Our starting design was a 93-residue minibinder that laid its first helix against the target, a heme-binding protein. Every structure and outcome here was computed, not measured.

The target: MATLNLAEAEAILGGSKAKMVELGVKMSISVVDPRGDLITMCKMDGAPWRPPAVSRAKAVASASFEVASGALTDNSQAPIFRAFMAMEGGHMIPGQGALPVFRDGEIIGAVGGSGGTAQEDEDCARAGIEAAGFSASR

The starting binder: GATLELIEKDGYFLIILRDEGKSLEFRRKTTEENYEEDKERLERMYNFVKENIDEFIKEFKELAKEKGTDKIIFDPDRGAMINPEKGEVDIFR

Modelled complex:
């Protein structure tokens, strides 16, 4: 399965950063592959504490379940979801801010943001995905 | 009583919980390159399920009744519930 390469992940970051400038927010953005392995990330100067780790953990959730990480919020306390968190060593967060990345209906990675509002985080992830020519929905 | 196993079969790590003719399976496809990392991941998941076994028995029996099946399979690499009797993939609740 062809997954995001570095050049594509950097294009996603570029689109996300442009959206951050438009919204006037300082955030972190992480791009992961379908296994949840980090490809690249950025932390804007002045972004809040811990956004790099949170942005990655949200992206891991989106990659793992192939949906927006916000869609997982209601199930976050279920034993089955907590087992997935344990598998990932605690590096999985089900809160809004990340989206899966699809190419031609196939999962190729995920993008997560943190440091803005939950909606701003997701909007920046979406903007990056779309700017790079990919889809956040299958 | 209930049994819980962590085994390797056909290129997969499997965690299998069985109770009263029903089963819940977590599976992860692995490769030679990813074997040690995948083993650690599945060992962490196994230990978590073992430490919380009563919650898992309750949850999977409720889910099995809701879905009308005796077998539920979760594939962590796909992040989806697989219903082998219907061939359905559902998002994790």
């Amino acid at each position: 399965m062809a997954t995001l390469n570095l050049a594509e992940a950097e294009a996603i970051l570029g689109g996300s950063k442009a959206k951050m400038v438009e919204l006037g927010v300082k955030m972190s953005i992480s791009v992961v592959d379908p296994r949840g392995d980090l490809i690249t990330m950025c932390k804007m100067d002045g972004a809040p504490w811990r956004p790099p780790a949170v942005s990655r953990a949200k992206a891991v959730a989106s990659a793992s379940f192939e949906v927006a990480s916000g869609a997982l919020t209601d199930n976050s306390q279920a034993p089955i979801f907590r087992a997935f968190m344990a598998m990932e060593g605690g590096h999985m967060i089900p809160g809004q801010g990340a989206l899966p990345v699809f190419r031609d209906g196939e999962i190729i990675g995920a993008v997560g943001g943190s440091g803005g509002t939950a909606q701003e985080d997701e909007d920046c992830a979406r903007a990056g995905i779309e700017a790079a020519g990919f889809s956040a929905s299958r | 009583g209930a049994t819980l196993e962590l085994i390797e079969k056909d290129g997969y790590f499997l965690i299998i919980l069985r109770d009263e003719g029903k089963s819940l399976e977590f599976r992860r496809k692995t490769t030679e390159e990813n074997y040690e990392e995948d083993k650690e991941r599945l060992e962490r998941m196994y230990n978590f399920v073992k430490e919380n076994i009563d919650e898992f028995i309750k949850e999977f029996k409720e889910l099995a009744k809701e879905k009308g099946t005796d077998k539920i399979i979760f594939d962590p690499d796909r992040g989806a519930m697989i219903n082998p009797e219907k061939g359905e993939v559902d998002i994790f609740r």

Binder residues M45, F48 and F56, joined by F26 and F74 from the strands, covered a largely hydrophobic target helix, from P79 to M87. Around them, binder E37 and D38 paired with target R35, and binder E55 with target R82. This design was our first baseline, the running best against which each trial was compared.

## Trial 1: R41W/G79M

In simulations of the complex, the R41W/G79M variant was predicted to bind far less favorably than the baseline. Binder R41 had formed salt bridges with target D37 and E88, which tryptophan cannot make, while G79 had grazed target S64 and F65. The variant could not be placed reliably, so lost charge pairing was only one possible cause.

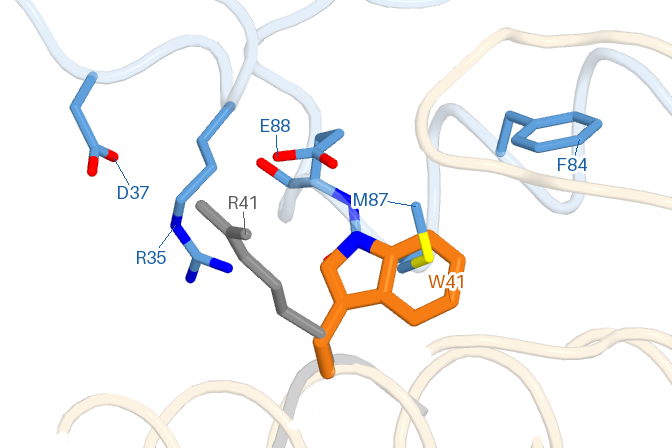
R41W overlaid on the earlier pose, with the old side chain gray, the new one orange, and target residues including D37 and E88 blue. The close-ups each come from a single predicted structure, whose polar contacts are dashed; the text counts only contacts that most of the models share.

## Trial 2: F48I/F56K

On this prediction, F48I/F56K would make binding much weaker. Binder F48 had rested on target R82, A83 and A86, and F56 on target P79, I80 and A83. Removing both rings plausibly uncovered that surface, but again no dependable pose emerged.

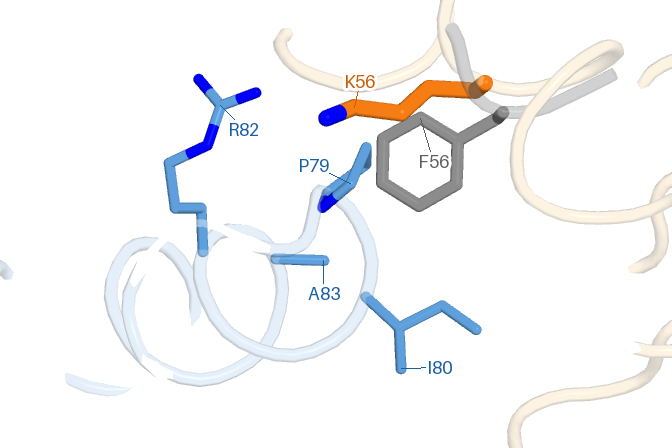
F56K overlaid on the earlier pose, beside target P79, I80 and A83.

## Trial 3: R93K

Versus the baseline, R93K was predicted to be about as good a binder. Neither side chain at the binder's tail kept a lasting hold on the target, and the baseline stayed.

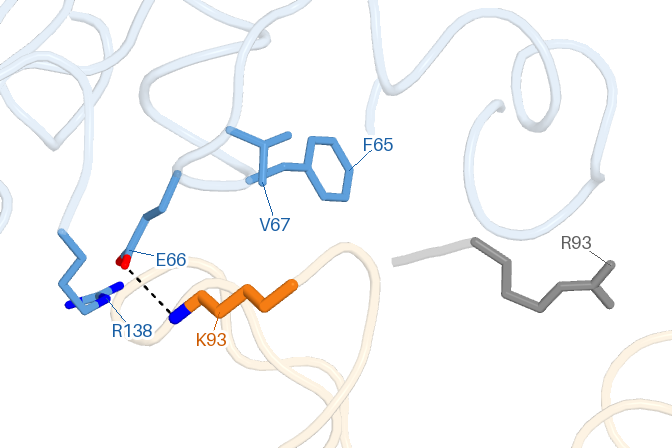
R93K near target E66 and R138, with the old binder overlaid on the new pose.

## Trial 4: F92L

F92L likely left complex formation about unchanged in the model. Binder F92 had leaned on target F65 and F81. Leucine exchanged target F81 for I80 and F84 and made a backbone hydrogen bond to target N75, apparently an even trade.

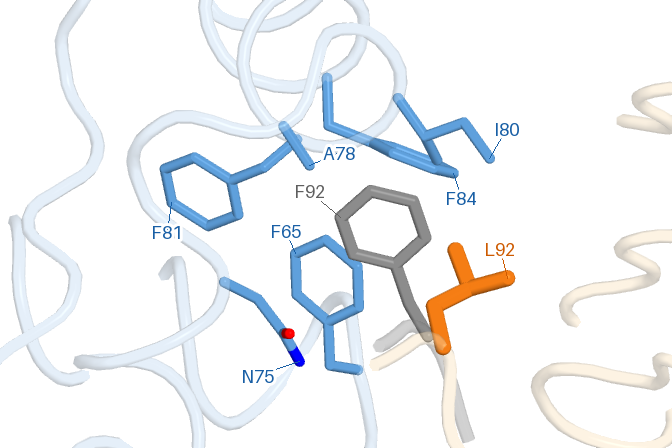
F92L among target F65, N75, I80, F81 and F84.

## Trial 5: P76A/G79M

In simulations, P76A/G79M was predicted to bind more favorably, and it became the baseline. Both binder positions had only skimmed the surface. Now A76 sat against target M87, and M79 against target F65 and F84, though binder F74 lost target F84. Added hydrophobic contact may have helped, but we cannot credit either swap alone.

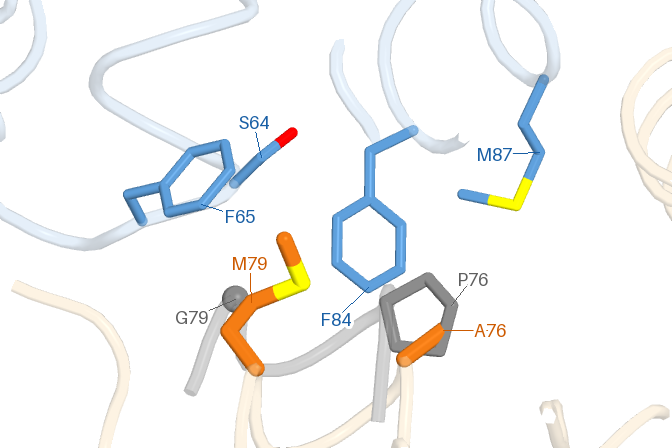
P76A and G79M with target S64, F65, F84 and M87.

## Trial 6: E55H

E55H was predicted to weaken binding. Glutamate had lain against target P79 and formed a salt bridge with target R82. Histidine merely brushed the proline and lost the bridge, suggesting that the acid mattered.

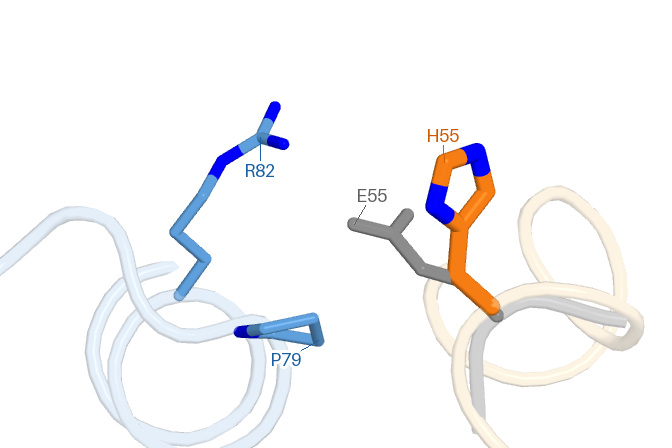
E55H beside target P79 and R82.

## Trial 7: L42F/R44F

Versus the baseline, the modelled L42F/R44F variant was probably the weaker binder. Binder F42 gained firmer contact with target M87, but F44 lost arginine's hydrogen bonds to the backbone of target A86 and M87. A phenyl ring cannot donate such bonds, and that loss may have outweighed the gain.

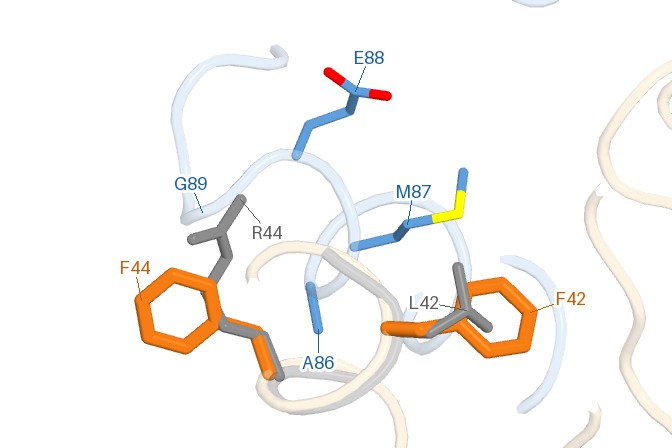
L42F and R44F near target A86, M87 and G89.

## Trial 8: R41K/M79A

R41K/M79A was predicted to favor complex formation, and both swaps were carried forward. Binder K41 kept target M87 and the salt bridge to E88, but gave up the bridge to target D37 and a hydrogen bond to R35's backbone. Binder A79 still reached target F65 and F84. These contacts did not readily explain the gain.

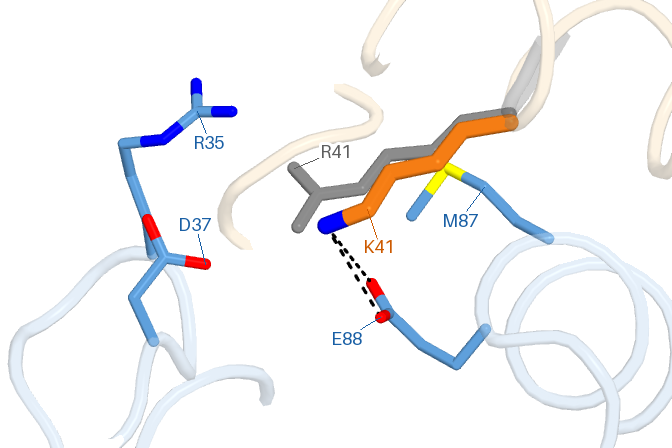
R41K among target R35, D37, M87 and E88.

## Trial 9: D38N/A76S

D38N/A76S was computed to bind far less favorably than the baseline. Neutral asparagine lost the salt bridge to target R35, while serine brought a polar side chain against target F84 and M87. Either could have been costly.

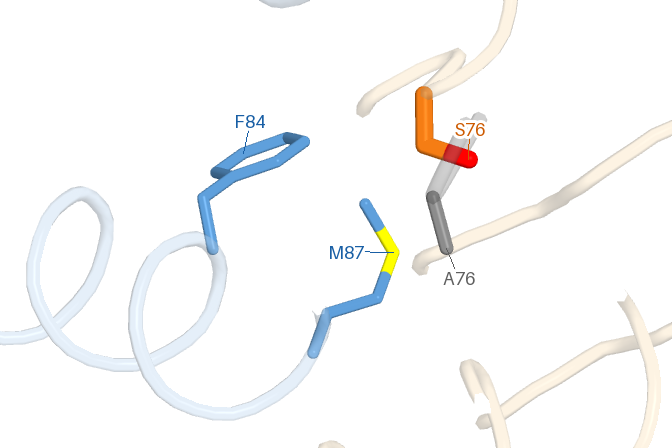
A76S beside target F84 and M87.

## Trial 10: N34H

On this prediction, N34H would make little difference to binding. Histidine lay against target R35 as asparagine had, and the baseline stood.

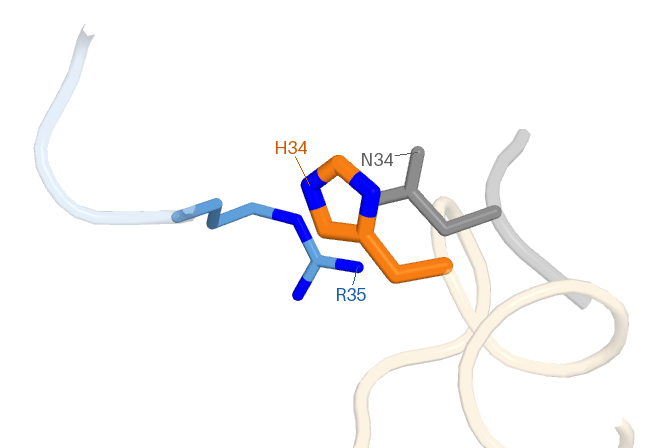
N34H beside target R35.

## Trial 11: F48I/F92V

Versus the baseline, F48I/F92V was computed to be a much weaker binder. Isoleucine held target A86 but lost R82 and A83. Valine only grazed target F65, where the ring had also reached I80 and F81. Both variants containing F48I had now fared badly, casting suspicion on that swap without isolating it.

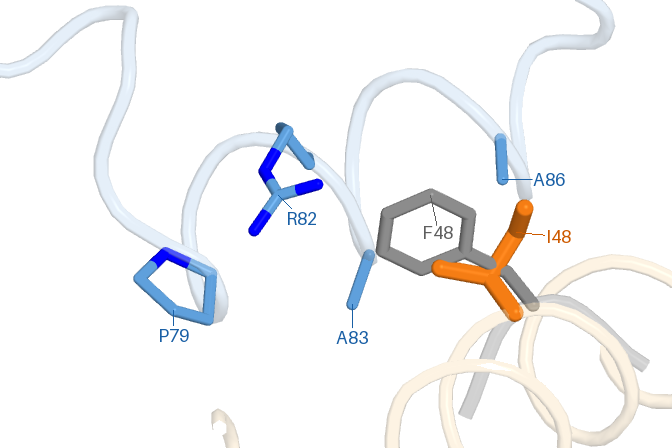
F48I facing target R82, A83 and A86.

## Trial 12: M45W

M45W likely disfavored complex formation in the model. Tryptophan kept methionine's contacts with target A83, F84 and M87 and added I80, but binder F26 and E59 both lost that isoleucine. The larger ring may have crowded them out.

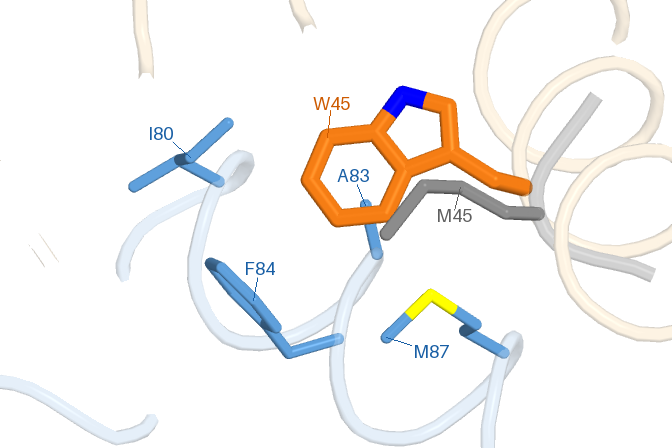
M45W among target I80, A83, F84 and M87.

## Trial 13: R78N/F92W

In simulations, R78N/F92W was predicted to bind about as favorably as the baseline, and it was not kept. Asparagine lost a salt bridge to target E66, and tryptophan retained only target I80. Binder F74 regained target F84, perhaps compensating.

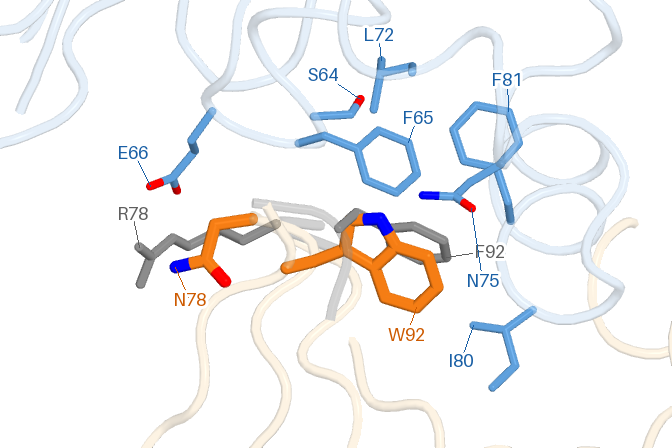
R78N and F92W near target F65, E66, I80 and F81.

## Trial 14: F56V

On this prediction, F56V would make binding stronger, so it entered the baseline. Phenylalanine had covered target P79, I80 and A83, yet valine scarcely reached the first two. Meanwhile, binder F74 and F92 both picked up target F84. Perhaps the smaller residue let the rest of the interface settle better.

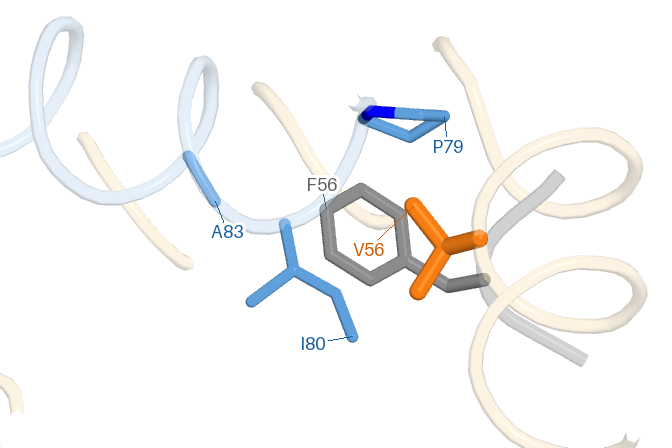
F56V beside target P79, I80 and A83.

## Trial 15: N34Y

Versus the baseline, N34Y was predicted to be about an equal binder and was not kept. Tyrosine also rested on target R35, and its ring found no further partner.

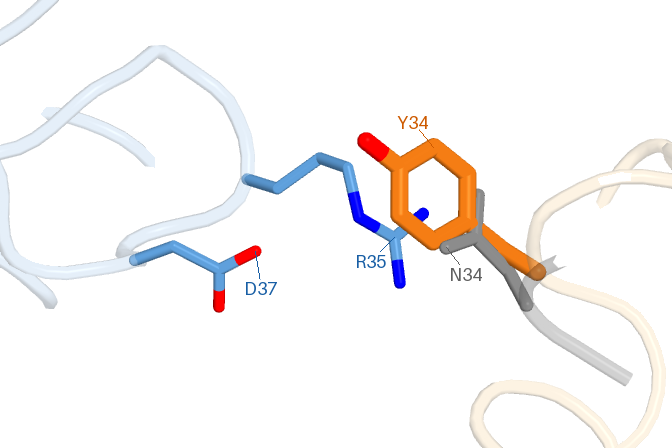
N34Y near target R35 and D37.

## Trial 16: N34H/A79G

N34H/A79G was predicted to favor complex formation and became the baseline. Binder H34 stayed against target R35, while glycine traded contact with target F65 and F84 for a hydrogen bond between its backbone and that of target S64. N34H alone had been neutral on an earlier baseline, so glycine was the likelier contributor.

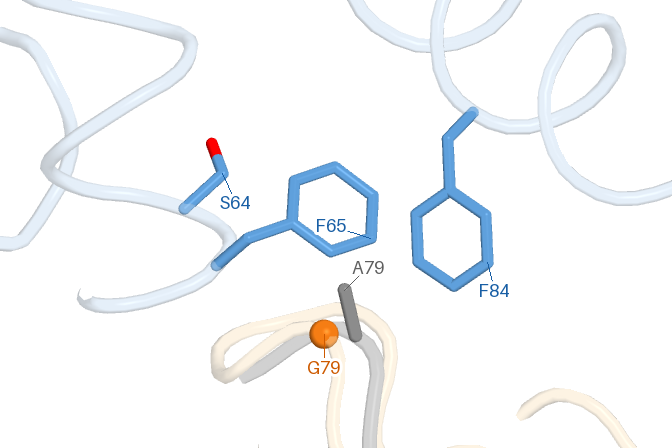
A79G with target S64, F65 and F84.

## Trial 17: N52E/R93Y

N52E/R93Y was computed to bind about as favorably as the baseline. Glutamate, like asparagine, only brushed target R82 and formed no salt bridge. Tyrosine exchanged a glancing contact with target N75 for a firmer one with L72, to no evident benefit.

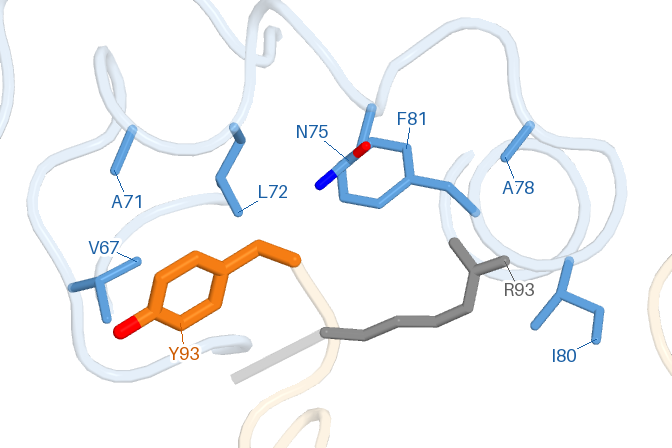
R93Y near target L72 and N75.

## Trial 18: F48W/E55Y

F48W/E55Y was predicted to make binding much weaker. Tryptophan added target P79, and tyrosine hydrogen-bonded to the backbone of target Q77. But the salt bridge to target R82 vanished, as with E55H, and binder E59 let go of target I80. Lost charge, added bulk or both may have been responsible.

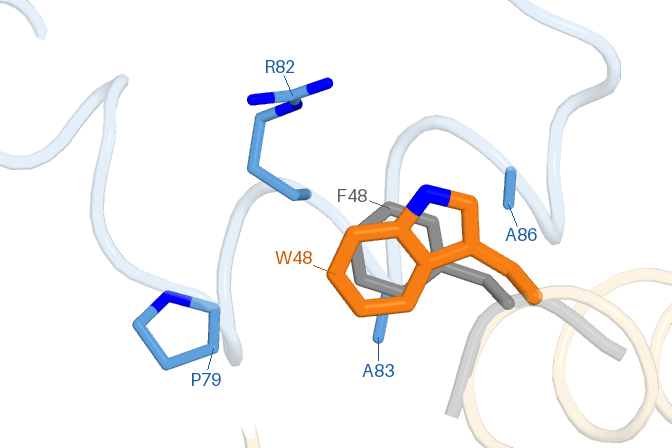
F48W facing target P79, R82, A83 and A86.

## The best design and what this target wants

The best design came from trial 16 and was predicted to bind far better than the start. It carried N34H/R41K/F56V/P76A, with binder position 79 back at glycine.

Its sequence: GATLELIEKDGYFLIILRDEGKSLEFRRKTTEEHYEEDKEKLERMYNFVKENIDEVIKEFKELAKEKGTDKIIFDADRGAMINPEKGEVDIFR

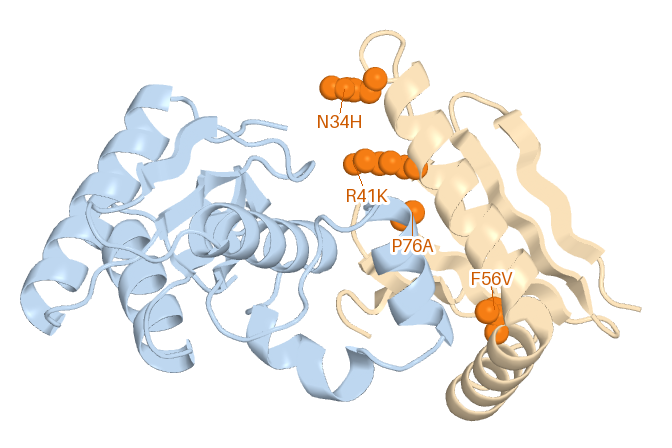
The final complex, with the target pale blue, the binder pale orange, and side chains that differ from the start as orange spheres.

So what should we take away? The predictions favored hydrophobic cover for the target helix, supplied by binder F26, M45, F48 and F74, with valine preferred over phenylalanine at 56. Around that core, the best design held acids at binder 37 and 38 for target R35 and at 55 for target R82, lysine at 41 for target E88, and R44 and E59 to hydrogen-bond the target's backbone. Small residues sat at binder 76 and 79, alanine against target M87 and glycine beside target S64.

Binder positions 34 and 93 were permissive, and 92 accepted leucine. The predictions argued against tryptophan at binder 45 and against losing the acid at 55. Less directly, since these swaps came in pairs, they discouraged replacing binder D38, R44 or F48, or putting tryptophan at 41. Overall, they favored preserving the polar anchors along the binder's helix over adding bulk.